# Nanobody variants against a bacterial ferritin-like domain-containing protein

Target, a ferritin-like domain-containing protein: MSLSNLQDLYVDELKDLYNAEHQILKALPKMAKAATAPQLKDAFNHHLEETERQVERLEQIFHDLGKTPRGKKCIGMEGLIEEGKELLKEDAEPSVKDAGLISAAQRVEHYEMAAYGTVRTYAQILGYEEQARALQETLNEEGETDHKLTELAQGSINTKAQAEEGDAEQEDMEEDMGDESSMRRNQERSYSR

Starting nanobody, numbered sequentially along the chain: QWQLVESGGGLVQAGGSLRLSCTASGFTVRRRLTGWYRQTAGNEREWVAFIAFAGSTYYADSVKGRFTISRDNAKNTVYLQMNSLKPEDTAVYYCAATKDEYDYGDNADDYWGQGTPVTVSS

The two are predicted to dock like this:
């Protein structure tokens, strides 16, 4: 309610992000446990470590502003996390569940990319150059995670297709030569939904 | 089941020092926003100091430079070192911690201690 200027909005958005990061910290271990593909488990565990550092950066920013980080709940992130929990209740094949976990995680990453890009720009306008650099560092990490999840999604499709055909064989280059019907490596992607 | 147990309160002369301790059982203080509040008769409870997830500390203006909050994760304990005490620091001091390690939203159901009285005489 008392958003009288850009400084107030900046602080309000930072509080929102601080809460969102803590919701993500709670969710990531559960997502790693639910994931089947080892590379997906590793990606979630690595991002947990990154998210802890991102919280540290936010705490330093709040310290520098002379503001406490508490006082706001991120309703947007709560909704994204809840959608991910609903997915985990479904009885699905492991590869399908992994694809769903990636979908949920990428929505979280894009929410964060939008939010961090916004507060980084506010920090720049307000003249908080060191804070803007810290926020940019987090934004870059979120973008890297998003790209990694895209790569894993493409691999999940290949893994699923390979598993369906693995009983037949794994050589693959002869489809045009007529002997083996096989599969092509792929291309673009249903994992982007 | 959980507990927060404060100790270290008492009577002290102005200019003196006290160290309050708050030990948790049934949950860990690591990765929680944990802090101290105080309440004087007839007034609402007021915030004194926090220590947050990553260990950053925050202080109310009235105590900056005189009070220091710290956390010992191995002992599951949070401390408030109170130096240069004034009569206006007289209050019941409460320890509080967020109920969930990862839910720092406002008005969360915090865990609260029972309070330890501190009296600073002139």
């Amino acid at each position: 309610m008392s958003l009288s200027n850009l400084q107030d909005l900046y602080v309000d958005e930072l509080k929102d992000l601080y809460n969102a990061e803590h919701q993500i910290l709670k969710a990531l271990p559960k997502m790693a446990k639910a994931a089947t593909a080892p590379q997906l488990k590793d990606a979630f565990n690595h991002h947990l470590e990154e998210t802890e550092r991102q919280v540290e950066r936010l705490e330093q920013i709040f310290h520098d502003l002379g503001k406490t980080p508490r006082g706001k709940k991120c309703i947007g992130m709560e909704g994204l996390i809840e959608e991910g929990k609903e997915l985990l209740k479904e009885d699905a094949e492991p590869s399908v569940k992994d694809a769903g976990l990636i979908s949920a995680a990428q929505r979280v990453e894009h929410y964060e990319m939008a939010a961090y890009g916004t507060v980084r720009t506010y920090a720049q306008i307000l003249g908080y150059e060191e804070q803007a650099r810290a926020l940019q560092e987090t934004l870059n990490e979120e973008g890297e995670t998003d790209h990694k999840l895209t790569e894993l999604a493409q691999g999940s499709i290949n893994t699923k297709a390979q598993a369906e055909e693995g009983d037949a064989e794994q050589e693959d280059m002869e489809e045009d030569m007529g002997d083996e019907s096989s599969m092509r490596r792929n291309q673009e992607r249903s994992y982007s939904r | 089941q959980w507990q927060l147990v404060e100790s270290g309160g008492g009577l002290v002369q102005a200019g003196g020092s006290l160290r309050l301790s708050c030990t948790a059982s049934g949950f860990t203080v690591r990765r929680r926003l944990t802090g101290w509040y105080r309440q004087t008769a007839g007034n609402e409870r007021e915030w004194v100091a926090f220590i947050a997830f990553a260990g950053s500390t925050y202080y109310a203006d009235s105590v900056k430079g005189r009070f220091t909050i710290s956390r010992d994760n191995a002992k599951n304990t949070v401390y408030l070192q109170m130096n240069s005490l004034k009569p206006e620091d007289t209050a019941v001091y409460y320890c509080a911690a967020t109920k969930d390690e990862y839910d720092y939203g406002d008005n969360a159901d915090d865990y609260w201690g029972q309070g330890t009285p501190v009296t600073v005489s002139s």

Every structure and binding outcome here was computed, and none comes from an experiment.

## Round 1: F53Y/A54G

The CDR2 swaps F53Y/A54G ranked far worse than the starting nanobody, which remained the template (the best design so far). Phe53 had rested against the target's His22, Leu25, Glu52 and Val55, and Ala54 against its Glu56, while both backbones hydrogen-bonded to its Glu59. The variant could not be placed reliably. The added hydroxyl may have crowded the site, or glycine may have loosened the loop.

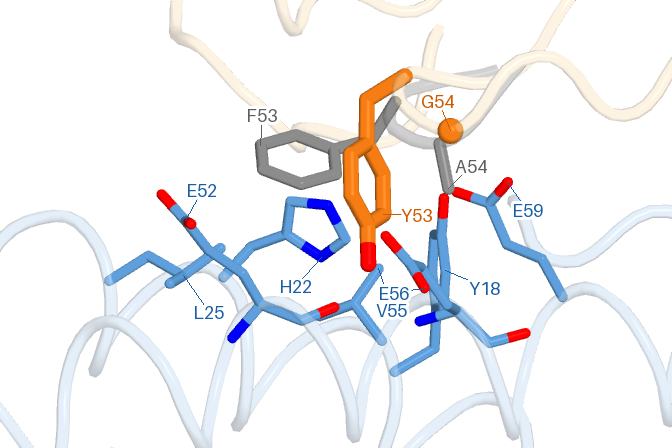
F53Y/A54G laid onto the template's pose, with old side chains gray, new ones orange, and target residues including His22, Leu25, Val55 and Glu56 blue. In every panel, a dashed line is a polar contact in that particular model; some don't hold up in repeat predictions, and the text doesn't count them.

## Round 2: F53D

F53D scored below the template and was dropped. The variant's binding position was uncertain, leaving its contacts unknown. Aspartate probably could not cover the target's Leu25 and Val55 as the ring had, and its charge would lie near the target's acidic Glu52 and Glu59.

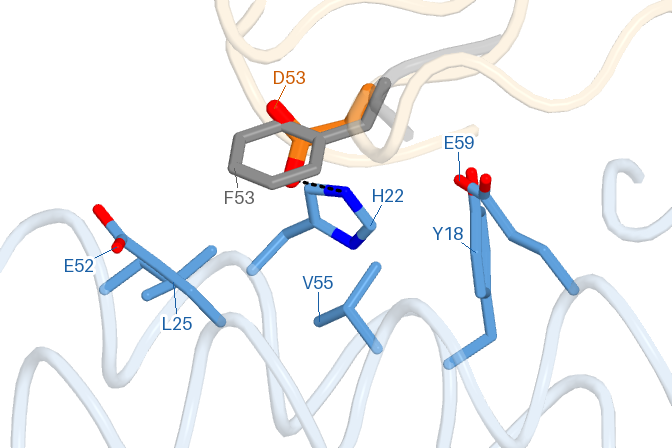
F53D among target residues His22, Leu25, Glu52, Val55 and Glu59.

## Round 3: T98W/Y104W

Predicted binding was weaker with T98W/Y104W in CDR3, so the template stood. Thr98 had only grazed target Arg70, while Tyr104 had lain against target Tyr18 and His22. No dependable complex emerged for the variant. Either tryptophan might have been too bulky for its place.

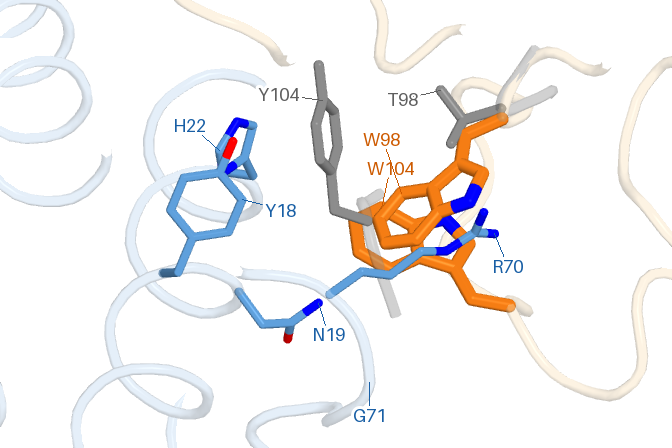
T98W/Y104W laid onto the template's pose, beside target Tyr18, His22 and Arg70.

## Round 4: A52V

The calculation disfavored A52V, and it was not kept. Ala52 in CDR2 had made only glancing contact with the target's Tyr18 and Glu59, and the valine variant had no well-defined placement. Light contact need not mean spare room, and a branched side chain may have disturbed the loop carrying Phe53.

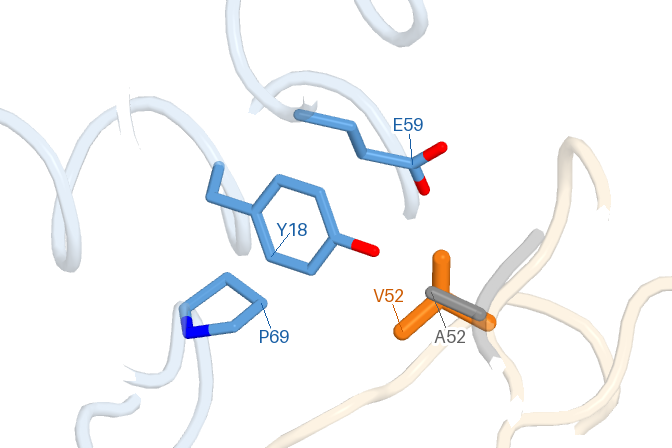
A52V with target Tyr18, Glu59 and Pro69.

## Round 5: F53M

F53M brought a large predicted loss and was discarded. Methionine's contacts could not be established, but a flexible chain seemed a poor substitute for a flat ring against target His22, Leu25 and Val55. Since the loss exceeded that with aspartate, hydrophobicity alone was apparently not enough here.

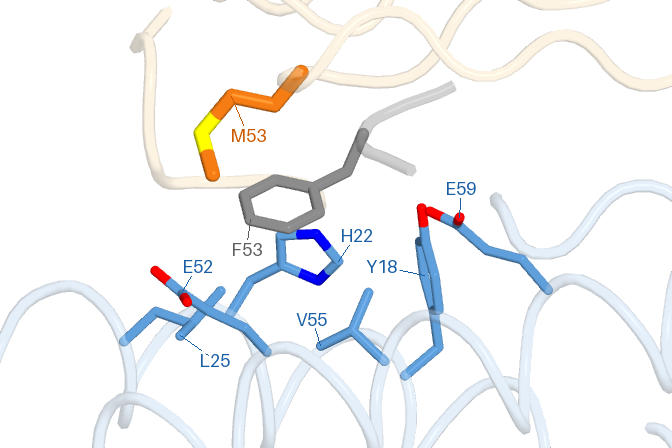
F53M beside target His22, Leu25, Glu52 and Val55.

## Round 6: F50I/D110F

F50I/D110F ranked far better and became the template. In CDR2, Phe50 had leaned on target Thr68, whereas Ile50 met Arg70 in the same target loop. In CDR3, Asp110's salt bridge to Arg70 gave way to a faint touch from Phe110.

Elsewhere, the binder's Tyr104 gained a backbone hydrogen bond to Arg70, and its Asp106 formed a backbone-to-backbone hydrogen bond with target Gly71. CDR3 may have settled more closely along the target loop, though neither swap was tested alone.

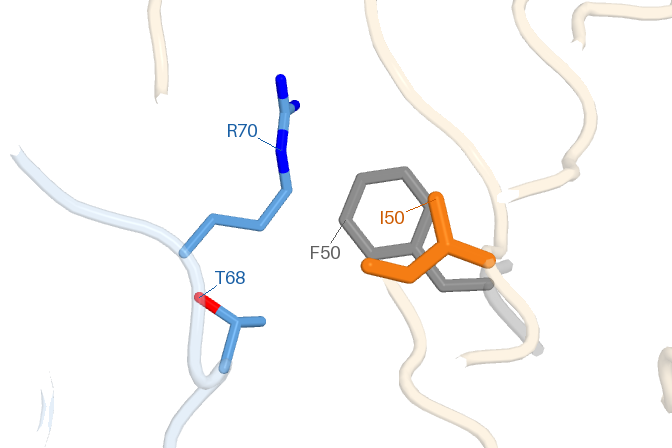
F50I with target Thr68 and Arg70.

## Round 7: Y58F

Y58F scored above the new template and was carried forward. Tyr58 in CDR2 had hydrogen-bonded to the backbone of target Glu59 and contacted the target's Phe62, Lys67, Thr68 and Pro69. Phe58 gave up the bond, kept those neighbors and added target His63. Without the hydroxyl, the ring may have fitted better where the target's helix runs into a loop.

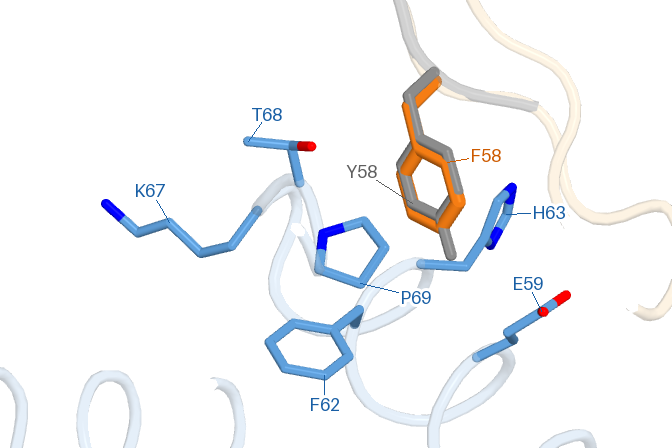
Y58F among target Glu59, Phe62, His63, Lys67, Thr68 and Pro69.

## Round 8: D106E

D106E ranked about level with the template, which kept Asp106. Either acid at this CDR3 position touched target Gly71 and bonded to it backbone to backbone, and the longer glutamate also reached target Lys72. A main-chain bond can survive a change of side chain, which probably explained the tolerance.

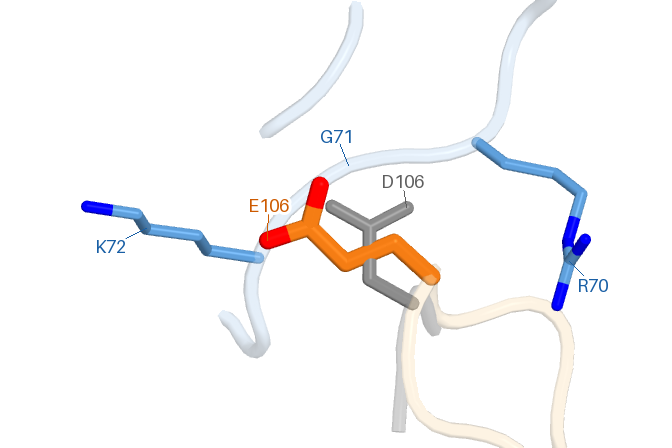
D106E next to target Arg70, Gly71 and Lys72.

## Round 9: Y104F

With Y104F, predicted binding was much weaker, and tyrosine stayed. Like Tyr104, Phe104 lay against target Tyr18 and His22 and made a backbone hydrogen bond to target Arg70. The binder's Tyr102 even gained contact with His22. The hydroxyl thus appeared to matter, although the contacts did not show why.

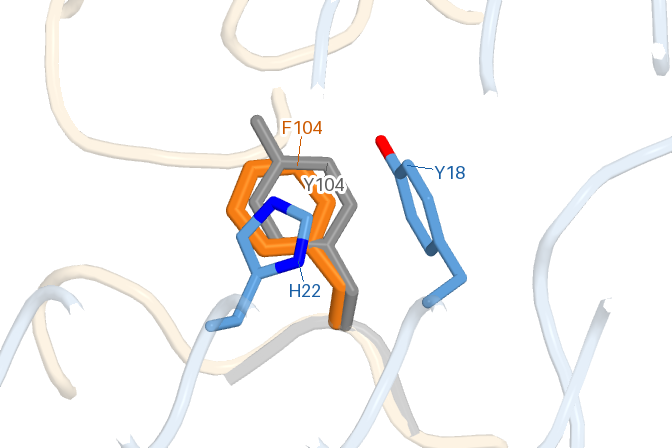
Y104F with target Tyr18 and His22.

## Round 10: Y104E

Y104E ranked worse than the template and was set aside. Glu104 retained the contacts with target Tyr18, His22 and Arg70 and added a hydrogen bond to target Asn19. The binder's Ala52 gained contact with target Glu59, but its Phe53 lost His22 and its Asp106 lost the bond to target Gly71. Those losses may have outweighed the new bond. The setback was smaller than with phenylalanine, hinting that a polar tip was useful here.

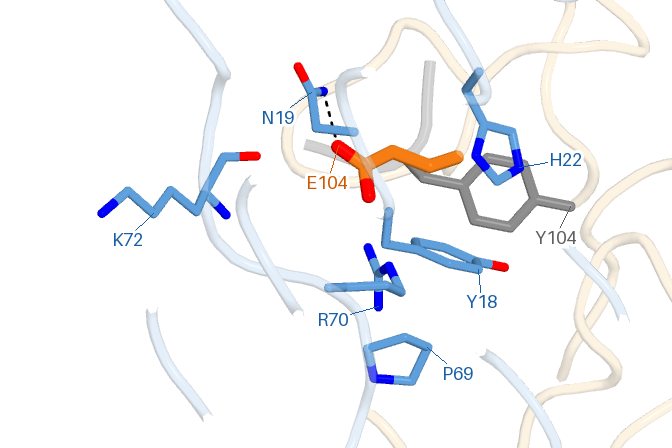
Y104E among target Tyr18, Asn19, His22 and Arg70.

## Round 11: I50F/S56T

The calculation favored I50F/S56T, and both CDR2 swaps entered the template. The restored Phe50 lay against target Arg70, as Ile50 had, rather than its original partner Thr68. Thr56 lacked serine's backbone hydrogen bond to target Glu59 but kept the side-chain bond and also reached target His63. The binder's Phe58 traded contact with target Lys67 for Glu59.

Threonine's extra methyl may have improved the fit against the helix, but its share was not isolated. The result did suggest that isoleucine was not needed to sustain the predicted gain of round 6.

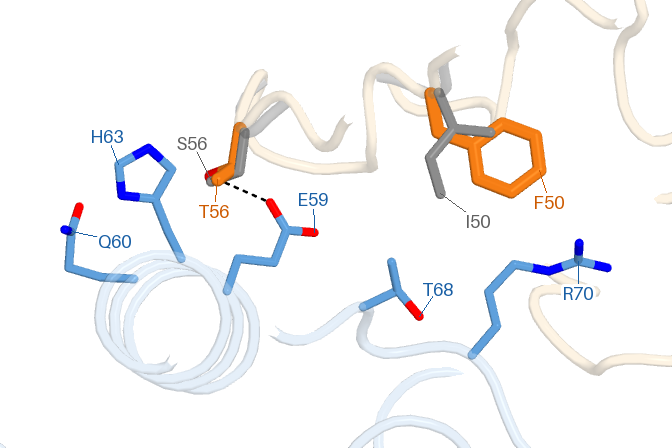
I50F/S56T with target Glu59, His63, Thr68 and Arg70.

## Round 12: F53Q/T56H

F53Q/T56H scored far below the template and was not adopted. Gln53 held on to target Val55 and the backbone bond to target Glu59, but lost the ring's contacts with target His22, Leu25 and Glu52. His56 kept threonine's partners and added a hydrogen bond to target Gln60. Given the earlier swaps at position 53, losing the ring was the likelier cause, though histidine could have contributed.

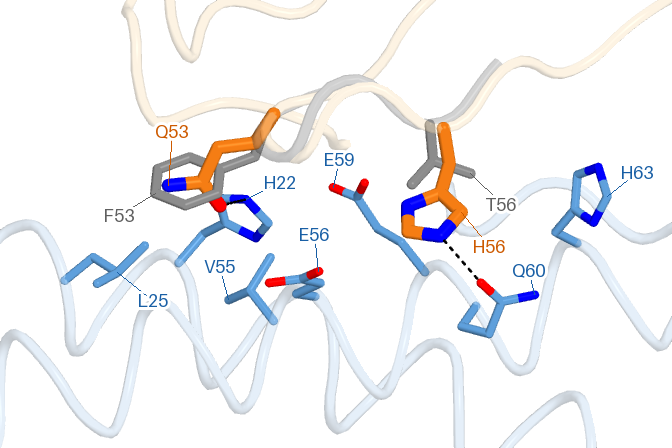
F53Q/T56H among target His22, Leu25, Val55, Glu59, Gln60 and His63.

## Round 13: D100Q/G105H

A large predicted loss followed D100Q/G105H in CDR3, leaving the template unchanged. Asp100 had formed a salt bridge with target Lys26, whereas neutral Gln100 found no lasting partner. His105 kept glycine's backbone hydrogen bond to target Arg70 and reached target Lys72 and Lys73.

The binder's Thr56 and Asp106 gained backbone bonds, but its Tyr104 lost the one to Arg70, and its Arg31 lost a salt bridge to target Glu52. The missing charge, the added bulk or both could have been responsible.

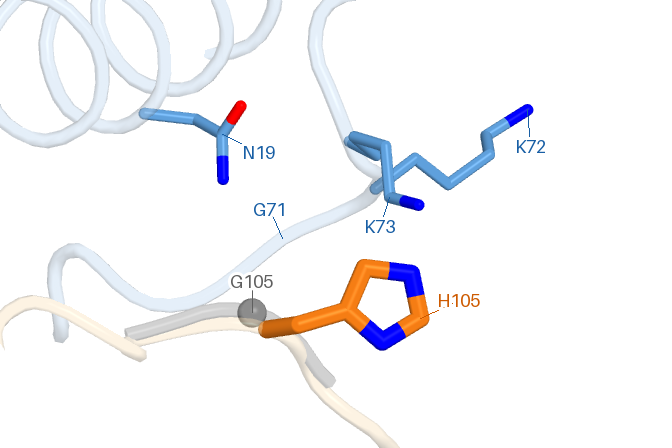
G105H beside target Asn19, Gly71, Lys72 and Lys73.

## Round 14: R31K/A54G

R31K/A54G was strongly disfavored by the calculation and dropped. Arg31 in CDR1 had lain against target Glu52 and formed a salt bridge with it, while Lys31 made no consistent contact despite its like charge. Gly54 preserved the backbone bond to target Glu59 but lost alanine's contact with target Glu56. Arginine's longer reach and alanine's methyl may each have mattered, but their effects could not be separated.

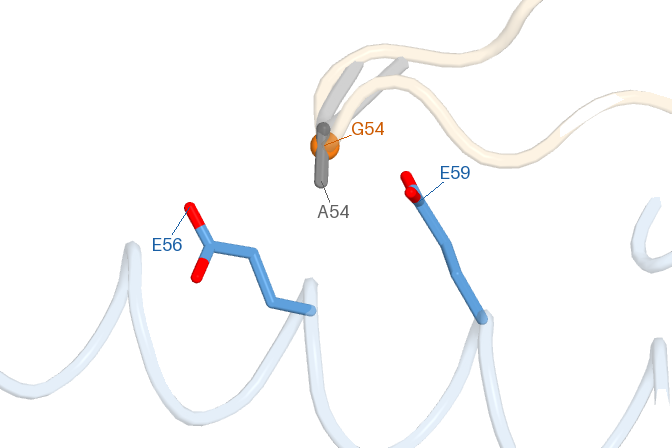
A54G with target Glu56 and Glu59.

## Round 15: L33W/F58Y

L33W/F58Y ranked far worse, and the template was retained. In CDR1, Trp33 kept leucine's contact with target Arg70 and added a hydrogen bond to target Tyr18. Tyr58 regained its bond to the backbone of target Glu59 but lost contact with target His63.

Although the binder's Asp103 gained a salt bridge to target Lys26, its Tyr104, Gly105 and Asp106 all lost their backbone bonds to the target's Arg70 and Gly71. The bulky tryptophan may have displaced CDR3, while tyrosine at position 58 had already ranked below phenylalanine in round 7.

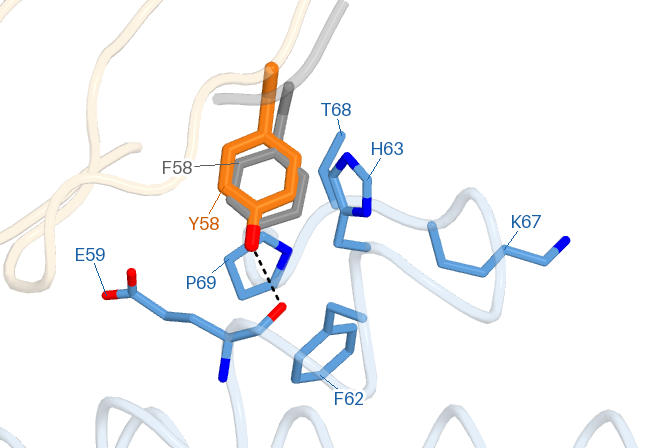
F58Y among target Glu59, Phe62, His63, Thr68 and Pro69.

## The top-ranked design: S56T/Y58F/D110F

The template from round 11 was the best overall. It ranked far better than the start, and its interface was predicted with confidence. With position 50 back to phenylalanine, its net swaps were S56T/Y58F/D110F.

Final sequence: QWQLVESGGGLVQAGGSLRLSCTASGFTVRRRLTGWYRQTAGNEREWVAFIAFAGTTFYADSVKGRFTISRDNAKNTVYLQMNSLKPEDTAVYYCAATKDEYDYGDNADFYWGQGTPVTVSS

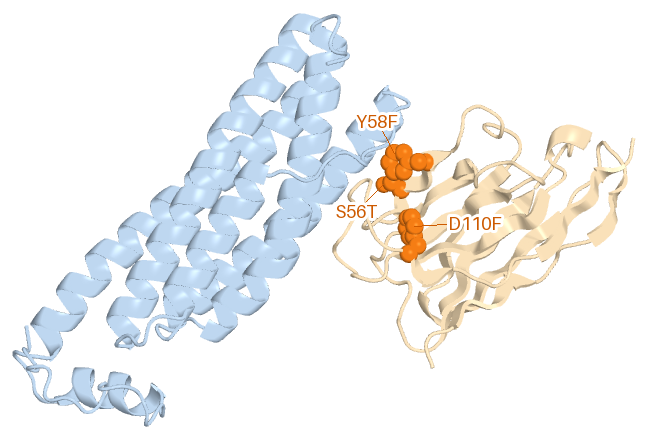
The final complex, with the target pale blue, the binder pale orange and the S56T/Y58F/D110F side chains as orange spheres.

## What this target wants from a binder

Against the target's helices, the predictions favored phenylalanine at binder position 53, covering target His22, Leu25 and Val55, with small alanines on either side. They also preferred phenylalanine to tyrosine at 58, near target Phe62 and Pro69. The best design offered target Glu59 a small hydroxyl-bearing side chain at 56, and paired binder Arg31 with target Glu52 and binder Asp100 with target Lys26.

In CDR3, the predictions favored tyrosine at 104, against target Tyr18 and His22, and a backbone at 104 to 106 that hydrogen-bonded to the target loop at Arg70 and Gly71. Either acid served at 106. The leading designs met Arg70 with hydrophobic side chains at binder positions 33 and 50, and carried phenylalanine at 110 in place of the salt-bridging aspartate.

The calculation disfavored replacing the binder's Phe53 or Tyr104, or putting valine at 52. On the weaker evidence of paired swaps, it also argued against tryptophan at 33 or 98, glycine at 54, histidine at 56 or 105, and giving up the salt bridges at 31 and 100. An added hydrogen bond brought no predicted gain when the Phe53 contacts or the CDR3 backbone bonds suffered alongside it.